# Design review: a nanobody against aldehyde-activating protein

Target, aldehyde-activating protein: MKTYQGSCHCGSIRFSFTSPLIDQGLRCNCSLCKRKGAIMSSFTLAPEELTIEVTGDALSTYSFGKDIAEHNFCNQCGIYTFHSTLRKPGHYRVNLGCVDDINSAQLPFEVFDGASL

Starting nanobody, numbered sequentially like the target: QVQLVESGGGLVQAGGSLRLSCAASGRLSSRSVMGWFRQAPGKEREFVAVVDAGGRGTDYAHSVKGRFTISRDNAKNTVYLQMNSLKPEDTAVYYCAVLNRRPGRPSEIYWGQGTQVTVSS

Predicted complex (target, then binder):
Amino acid sequence: MKTYQGSCHCGSIRFSFTSPLIDQGLRCNCSLCKRKGAIMSSFTLAPEELTIEVTGDALSTYSFGKDIAEHNFCNQCGIYTFHSTLRKPGHYRVNLGCVDDINSAQLPFEVFDGASL
Amino acid sequence: QVQLVESGGGLVQAGGSLRLSCAASGRLSSRSVMGWFRQAPGKEREFVAVVDAGGRGTDYAHSVKGRFTISRDNAKNTVYLQMNSLKPEDTAVYYCAVLNRRPGRPSEIYWGQGTQVTVSS
């Protein structure tokens, strides 16, 4: 088990969690996910497993259409940080590009076929 | 703020049908999403179906696709779940949910008290 720290680029949104060593990520090909381009954690975190700290009003949320996911980004620097979903109520996935200690550019990943849903 | 009242649950034999209704009172945004979730004894609450504000965009859990149909009547602020070809594994408390969207902020989520559906073999 390792404790990971992460943030958006400007530091206004910071988060931490503990998990097994992260050696792969997850990408989705749905319309939002293809545009954000992020490699997400392949696991989910319960609400108590993700600690979030926000400076001021920097955290903004996006959702659309029938989507029951809430997509969180920094409204100061534009970086997508994490999202939650009601498909697994209250659980999060984090943007591994925001996690210190992880070179997301070289991380293996699986693709979830969200475009066919 | 928003109150949800479910109805239509009950006991039914396998292969039968039920129609659940959930009326929302209070102020809903024009982009609100309505849905149904269920929780069987000893299991986590799971997603069943969702319908977008316009009533056209729907999505279903794989286990119910083809058997359940979600719809909404925006004039009545009511969401429906038509459940056909019911199976014993559909036995659960069914919860209505509304995601009341707020610009730039997490949606406010409201839950009903639930209605029991029991499918006997």

Nothing here was measured: all structures and effects on binding are model predictions.

1. Compared with the starting nanobody, the design carrying L28→I, G57→D and P106→V shows a large predicted loss of affinity. Originally, L28 in CDR1 has no steady contact, G57 in CDR2 grazes target K66, and P106 in CDR3 rests on target T61. The mutant cannot be placed reliably, so the cause is unclear. The start remains the parent.

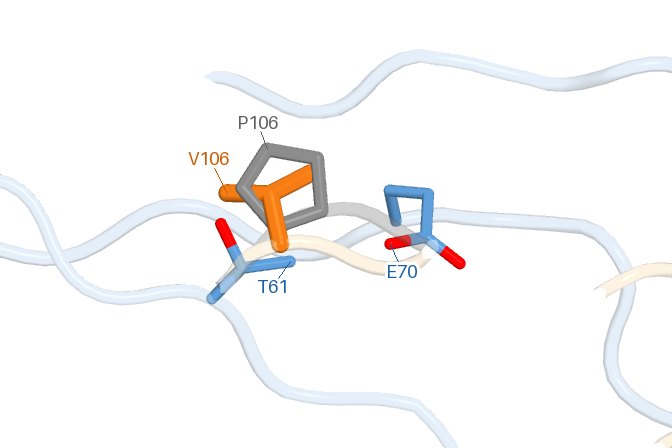
P106→V near target T61 and E70, overlaid on the parent's pose, with the old side chain gray, the new one orange and target residues blue. These views use one predicted model apiece and draw its polar contacts as dashes; some don't hold up in repeat predictions, and the text doesn't count them.

2. Carrying D52→N, L99→N and P106→V, the binder is predicted to bind better than the parent. The pose shifts. In CDR2, D52 lay against target G65 and K66, whereas N52 hydrogen-bonds to the K66 backbone and touches target D67. An amide can donate a bond that a carboxylate cannot, which may help. In CDR3, position 99 loses target I68 but keeps L86, while position 106 leaves target T61 for the hydrophobic I52 and L59. All three mutations carry forward.

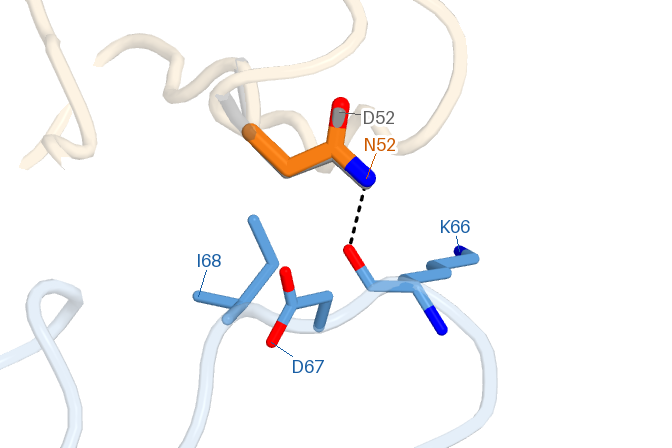
D52→N beside target K66, D67 and I68, with the old binder overlaid on the new pose.

3. According to the model, T58→D with G104→V likely weakens binding greatly. In the parent, T58 (CDR2) bonds to target K66 and G104 (CDR3) to target L59, both through their backbones. The mutant has no dependable pose. A branched valine may disfavor the backbone shape glycine allows, though either mutation could be responsible. Neither is kept.

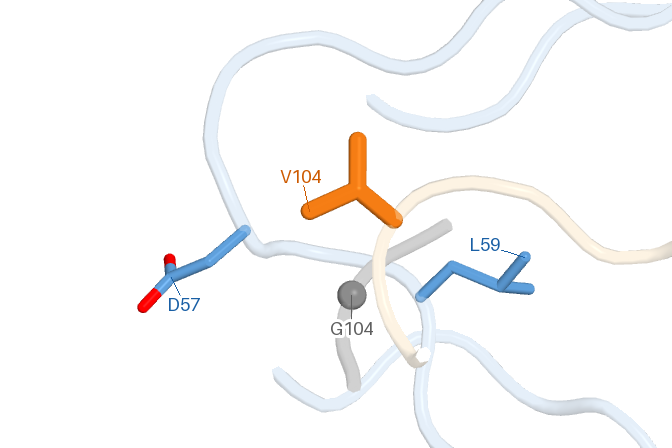
G104→V near target D57 and L59.

4. Relative to the parent, R101→I with I109→A brings a large computed drop in affinity. R101 in CDR3 forms salt bridges with target D67 and E70 and bonds to the target backbone from D67 to A69, none of which an isoleucine side chain can do. Alanine also shortens the CDR3 side chain that meets target P89. No convincing complex emerges, and the parent stays.

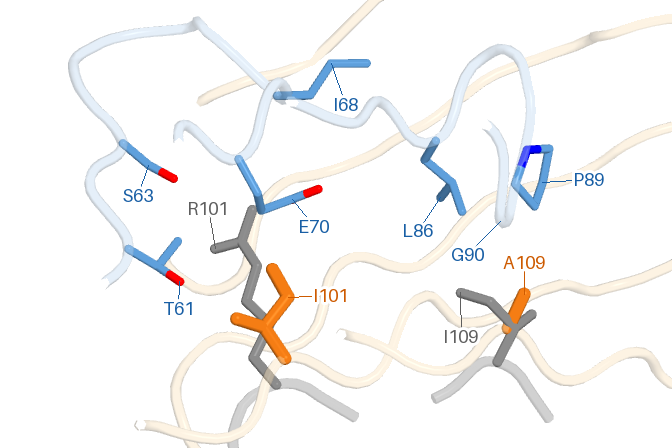
R101→I and I109→A with target residues including I68, E70, L86 and P89.

5. With V50→Y, S107→N and I109→N, the binder is expected to bind far worse than the parent. Y50 in CDR2 keeps valine's contacts with target I68 and L86 and adds bonds to the target's K66 and I68 backbone. N107 in CDR3 still bonds to target E70, and N109 still meets target P89. However, R101 loses its salt bridge to target D67. That loss, or a polar amide against proline, may outweigh the additions. All are dropped.

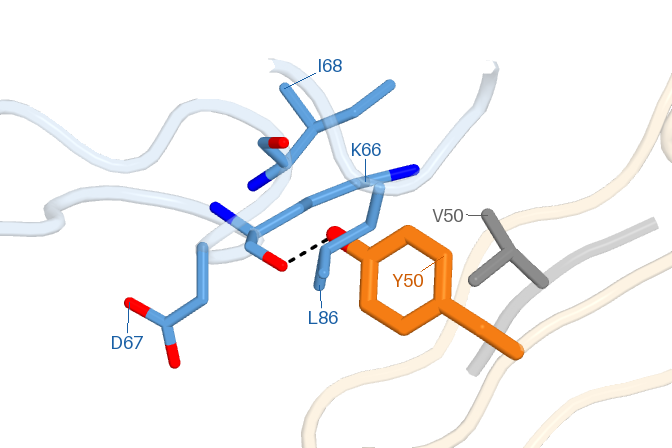
V50→Y among target K66, D67, I68 and L86.

6. The model suggests that N52→Y with N99→R sharply reduces binding. N52 bonds to the target's K66 backbone, and N99 lies against target L86. Both replacements are much larger and might crowd these sites, but the model finds no credible arrangement to inspect. The parent is unchanged.

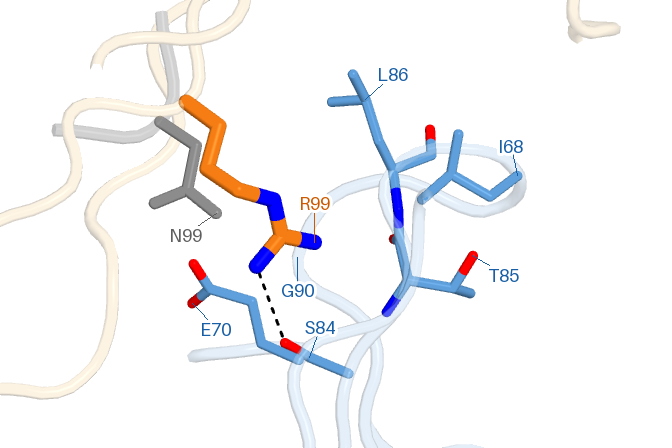
N99→R near target I68, E70, L86 and their neighbors.

7. Against the parent, the design with N52→D, G57→N and V106→P shows lower predicted affinity. D52 holds no steady contact, giving up the bond to target K66, while N57 settles against target G65. P106 reaches target I52 and L59 just as valine does, so those contacts do not require valine. The lost hydrogen-bond donor at 52 is a plausible cause, and the design is set aside.

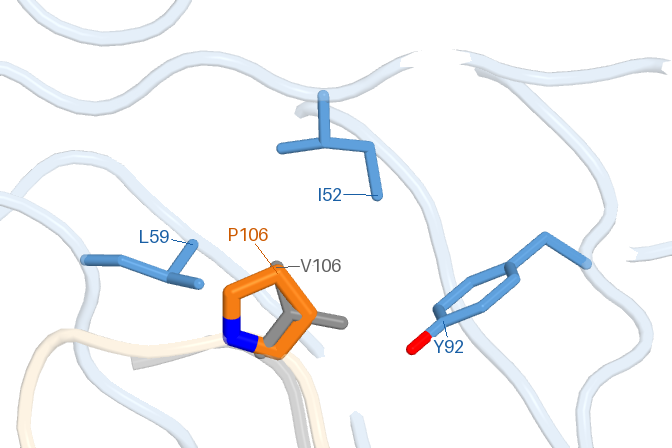
V106→P beside target I52, L59 and Y92.

8. Bearing R101→H and G104→E, the binder is modelled to bind worse than the parent. H101 touches target T61 and E70 but makes none of arginine's salt bridges or backbone bonds, consistent with a shorter, mostly neutral side chain. E104 loses the backbone bond to target L59 and gains nothing steady. Neither is retained.

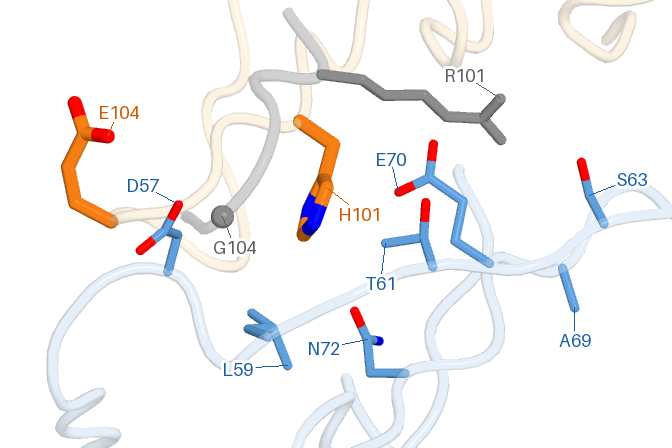
R101→H and G104→E with target residues including D57, L59, T61 and E70.

9. By the model's account, V51→T, G57→L and I109→F likely diminish binding. In CDR2, position 51 loses its faint contact with target I68, and L57 leans on target G65 and K66. F109 spreads beyond target P89 to L86, G90 and Y92, while N99 loses target L86. The ring may displace its neighbor, but the contacts do not clearly explain the decline. The parent stands.

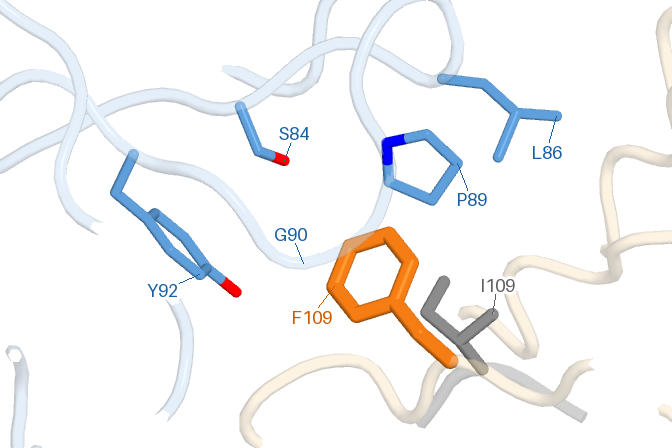
I109→F among target S84, L86, P89, G90 and Y92.

10. In comparison with the parent, the binder carrying G54→S and I109→L shows a predicted gain in affinity. Position 54 in CDR2 has no steady contact before or after. L109 meets target P89 as isoleucine did, and framework F37 regains a contact with target L86 that it had at the start. Leucine's different branching may let this hydrophobic patch fit more closely, though serine could contribute indirectly. This becomes the parent.

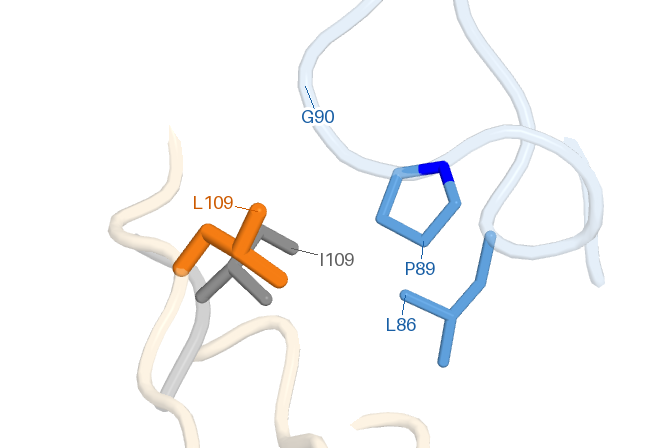
I109→L near target L86, P89 and G90.

11. Carrying G57→D, R102→Y and L109→I, the binder is predicted to bind far worse than the parent. D57 only skims target G65 and K66. Position 102 in CDR3 goes from no steady contact to brushing target T61, and I109 keeps target P89. Elsewhere, N52 loses its bond to target K66 and R101 its salt bridge to target D67. An added acid near D67 might disturb this polar network. None carries forward.

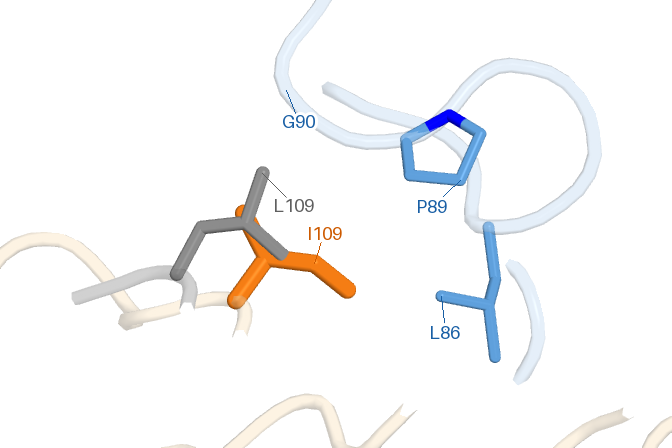
L109→I near target L86, P89 and G90.

12. The model indicates that N52→R with G57→W likely causes a large loss of binding. In the parent, N52 sits against target K66 and D67, and G57 just reaches target K66 and I68. Large side chains may not fit beside this target loop, although the mutant's placement is too uncertain to show it. Both are discarded.

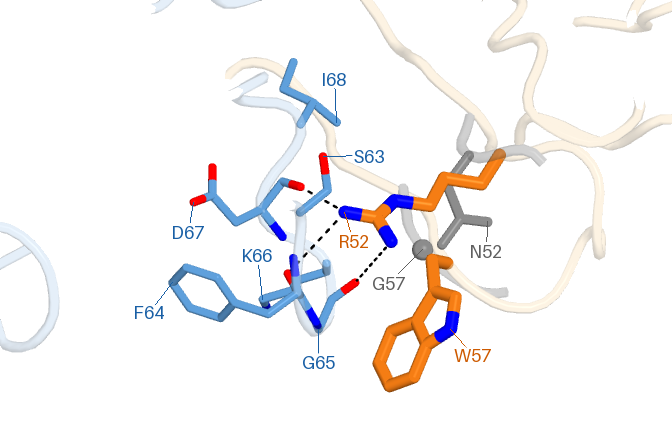
N52→R and G57→W along the target stretch from S63 to I68.

13. Compared with the parent, the design with G104→I, R105→W and S107→Y has much lower computed affinity. These neighboring CDR3 positions provide a backbone bond to target L59, a light touch on L59 and a hydrogen bond to target E70, respectively. Bulky hydrophobic replacements may distort the loop, and no trustworthy pose results. The parent is retained.

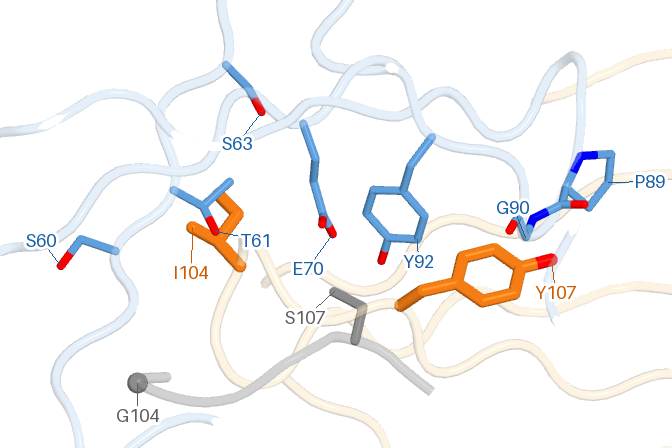
S107→Y and G104→I near target T61, E70 and Y92, overlaid on the parent's pose.

14. With N52→Q and D59→N, the binder is expected to bind much more weakly than the parent. Glutamine moves the amide that bonds to target K66 one carbon farther out. Asparagine removes the charge that lets D59, in CDR2, form salt bridges with target K66 and R87. The pose becomes unreliable, suggesting that reach, charge or both matter here. Neither mutation is kept.

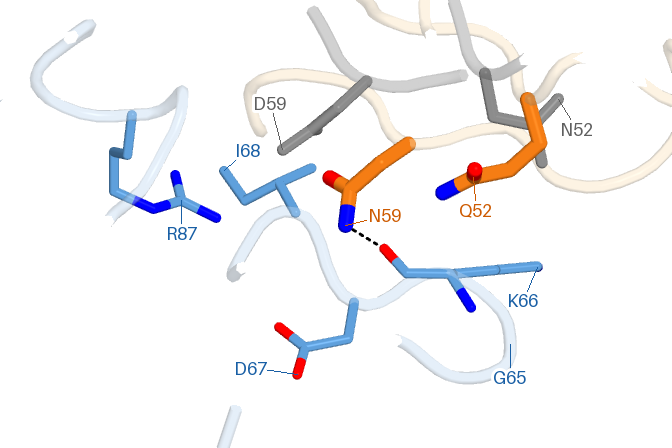
D59→N and N52→Q near target K66, D67, I68 and R87.

15. From the model's results, N52→S with S107→D likely weakens binding. The shorter S52 loses target K66 and D67 and merely brushes G65. D107 leaves target E70 for S84 and Y92, perhaps through charge repulsion. The binder also loses the salt bridge from D59 to target K66 and the bond from G104 to target L59. The parent stays.

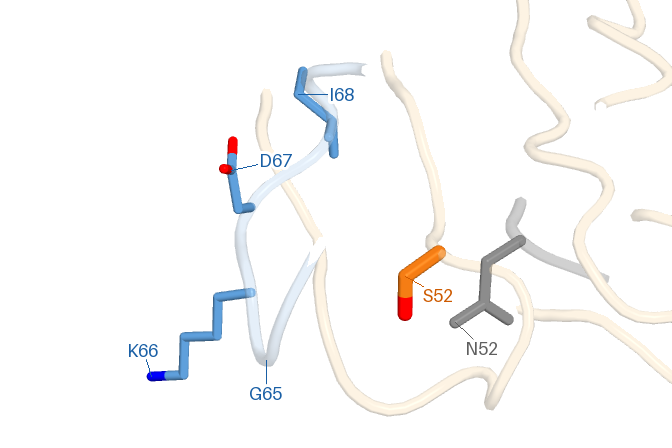
N52→S beside target G65, K66, D67 and I68.

16. Relative to the parent, the binder carrying R31→H and M34→F shows higher predicted affinity. Both lie in CDR1. Position 31 gives up a marginal contact with target T61, and F34 grazes target L86 as methionine did. These contacts do not explain the gain, which could come from changed packing within the nanobody. Both mutations carry forward.

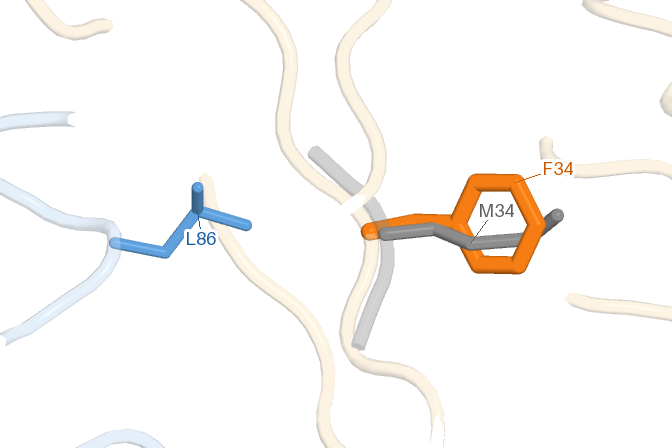
M34→F near target L86.

17. Carrying V50→F and G104→Y, the binder is predicted to bind far worse than the parent. F50 adds target K66 and D67 to valine's I68 and L86, but N52 loses both K66 and D67, and F37 loses target L86. The ring may crowd its neighbors out. Y104 trades the backbone bond to target L59 for contact with target D57. Both are dropped.

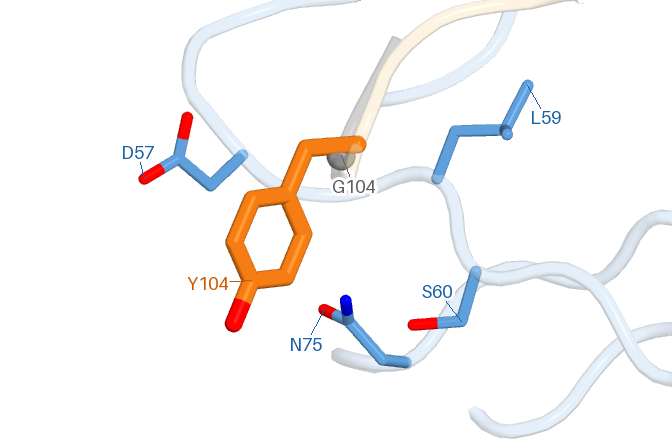
G104→Y near target D57, L59, S60 and N75.

Design 16 is the best overall and is predicted to bind far better than the start, with moderate confidence in its interface. It carries R31→H, M34→F, D52→N, G54→S, L99→N, P106→V and I109→L.

Final sequence: QVQLVESGGGLVQAGGSLRLSCAASGRLSSHSVFGWFRQAPGKEREFVAVVNASGRGTDYAHSVKGRFTISRDNAKNTVYLQMNSLKPEDTAVYYCAVNNRRPGRVSELYWGQGTQVTVSS

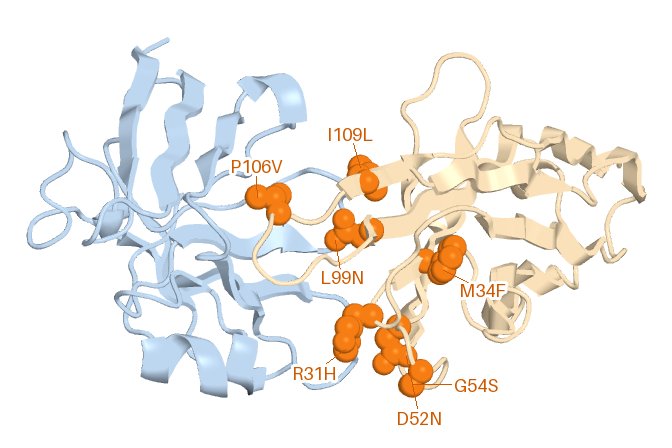
The final complex, with the target pale blue, the binder pale orange and side chains that differ from the start as orange spheres.

Because mutations always came in groups, preferences at single positions are inferences. The predictions favor a precise polar match to the target stretch from K66 to E70. On the binder, that means a short amide at 52 and the T58 backbone for target K66, an acid at 59 for target K66 and R87, and arginine at 101 for target D67 and E70. Small, neutral hydrogen-bonding side chains, N99 and S107, also meet target E70.

The predictions also favor hydrophobic cover of target I68, L86 and P89, supplied by binder V33, F37, V50, L109 and W111, with F47 against target R87. At the edge, G104 pairs with the target's L59 backbone and V106 meets target I52.

Changes to avoid, as modelled, are replacing the glycines at 57 and 104, removing the charges at 59 and 101, departing from asparagine at 52, and placing an aromatic ring at 50 or 109. Extra contacts do not appear to pay when they come at the expense of existing ones.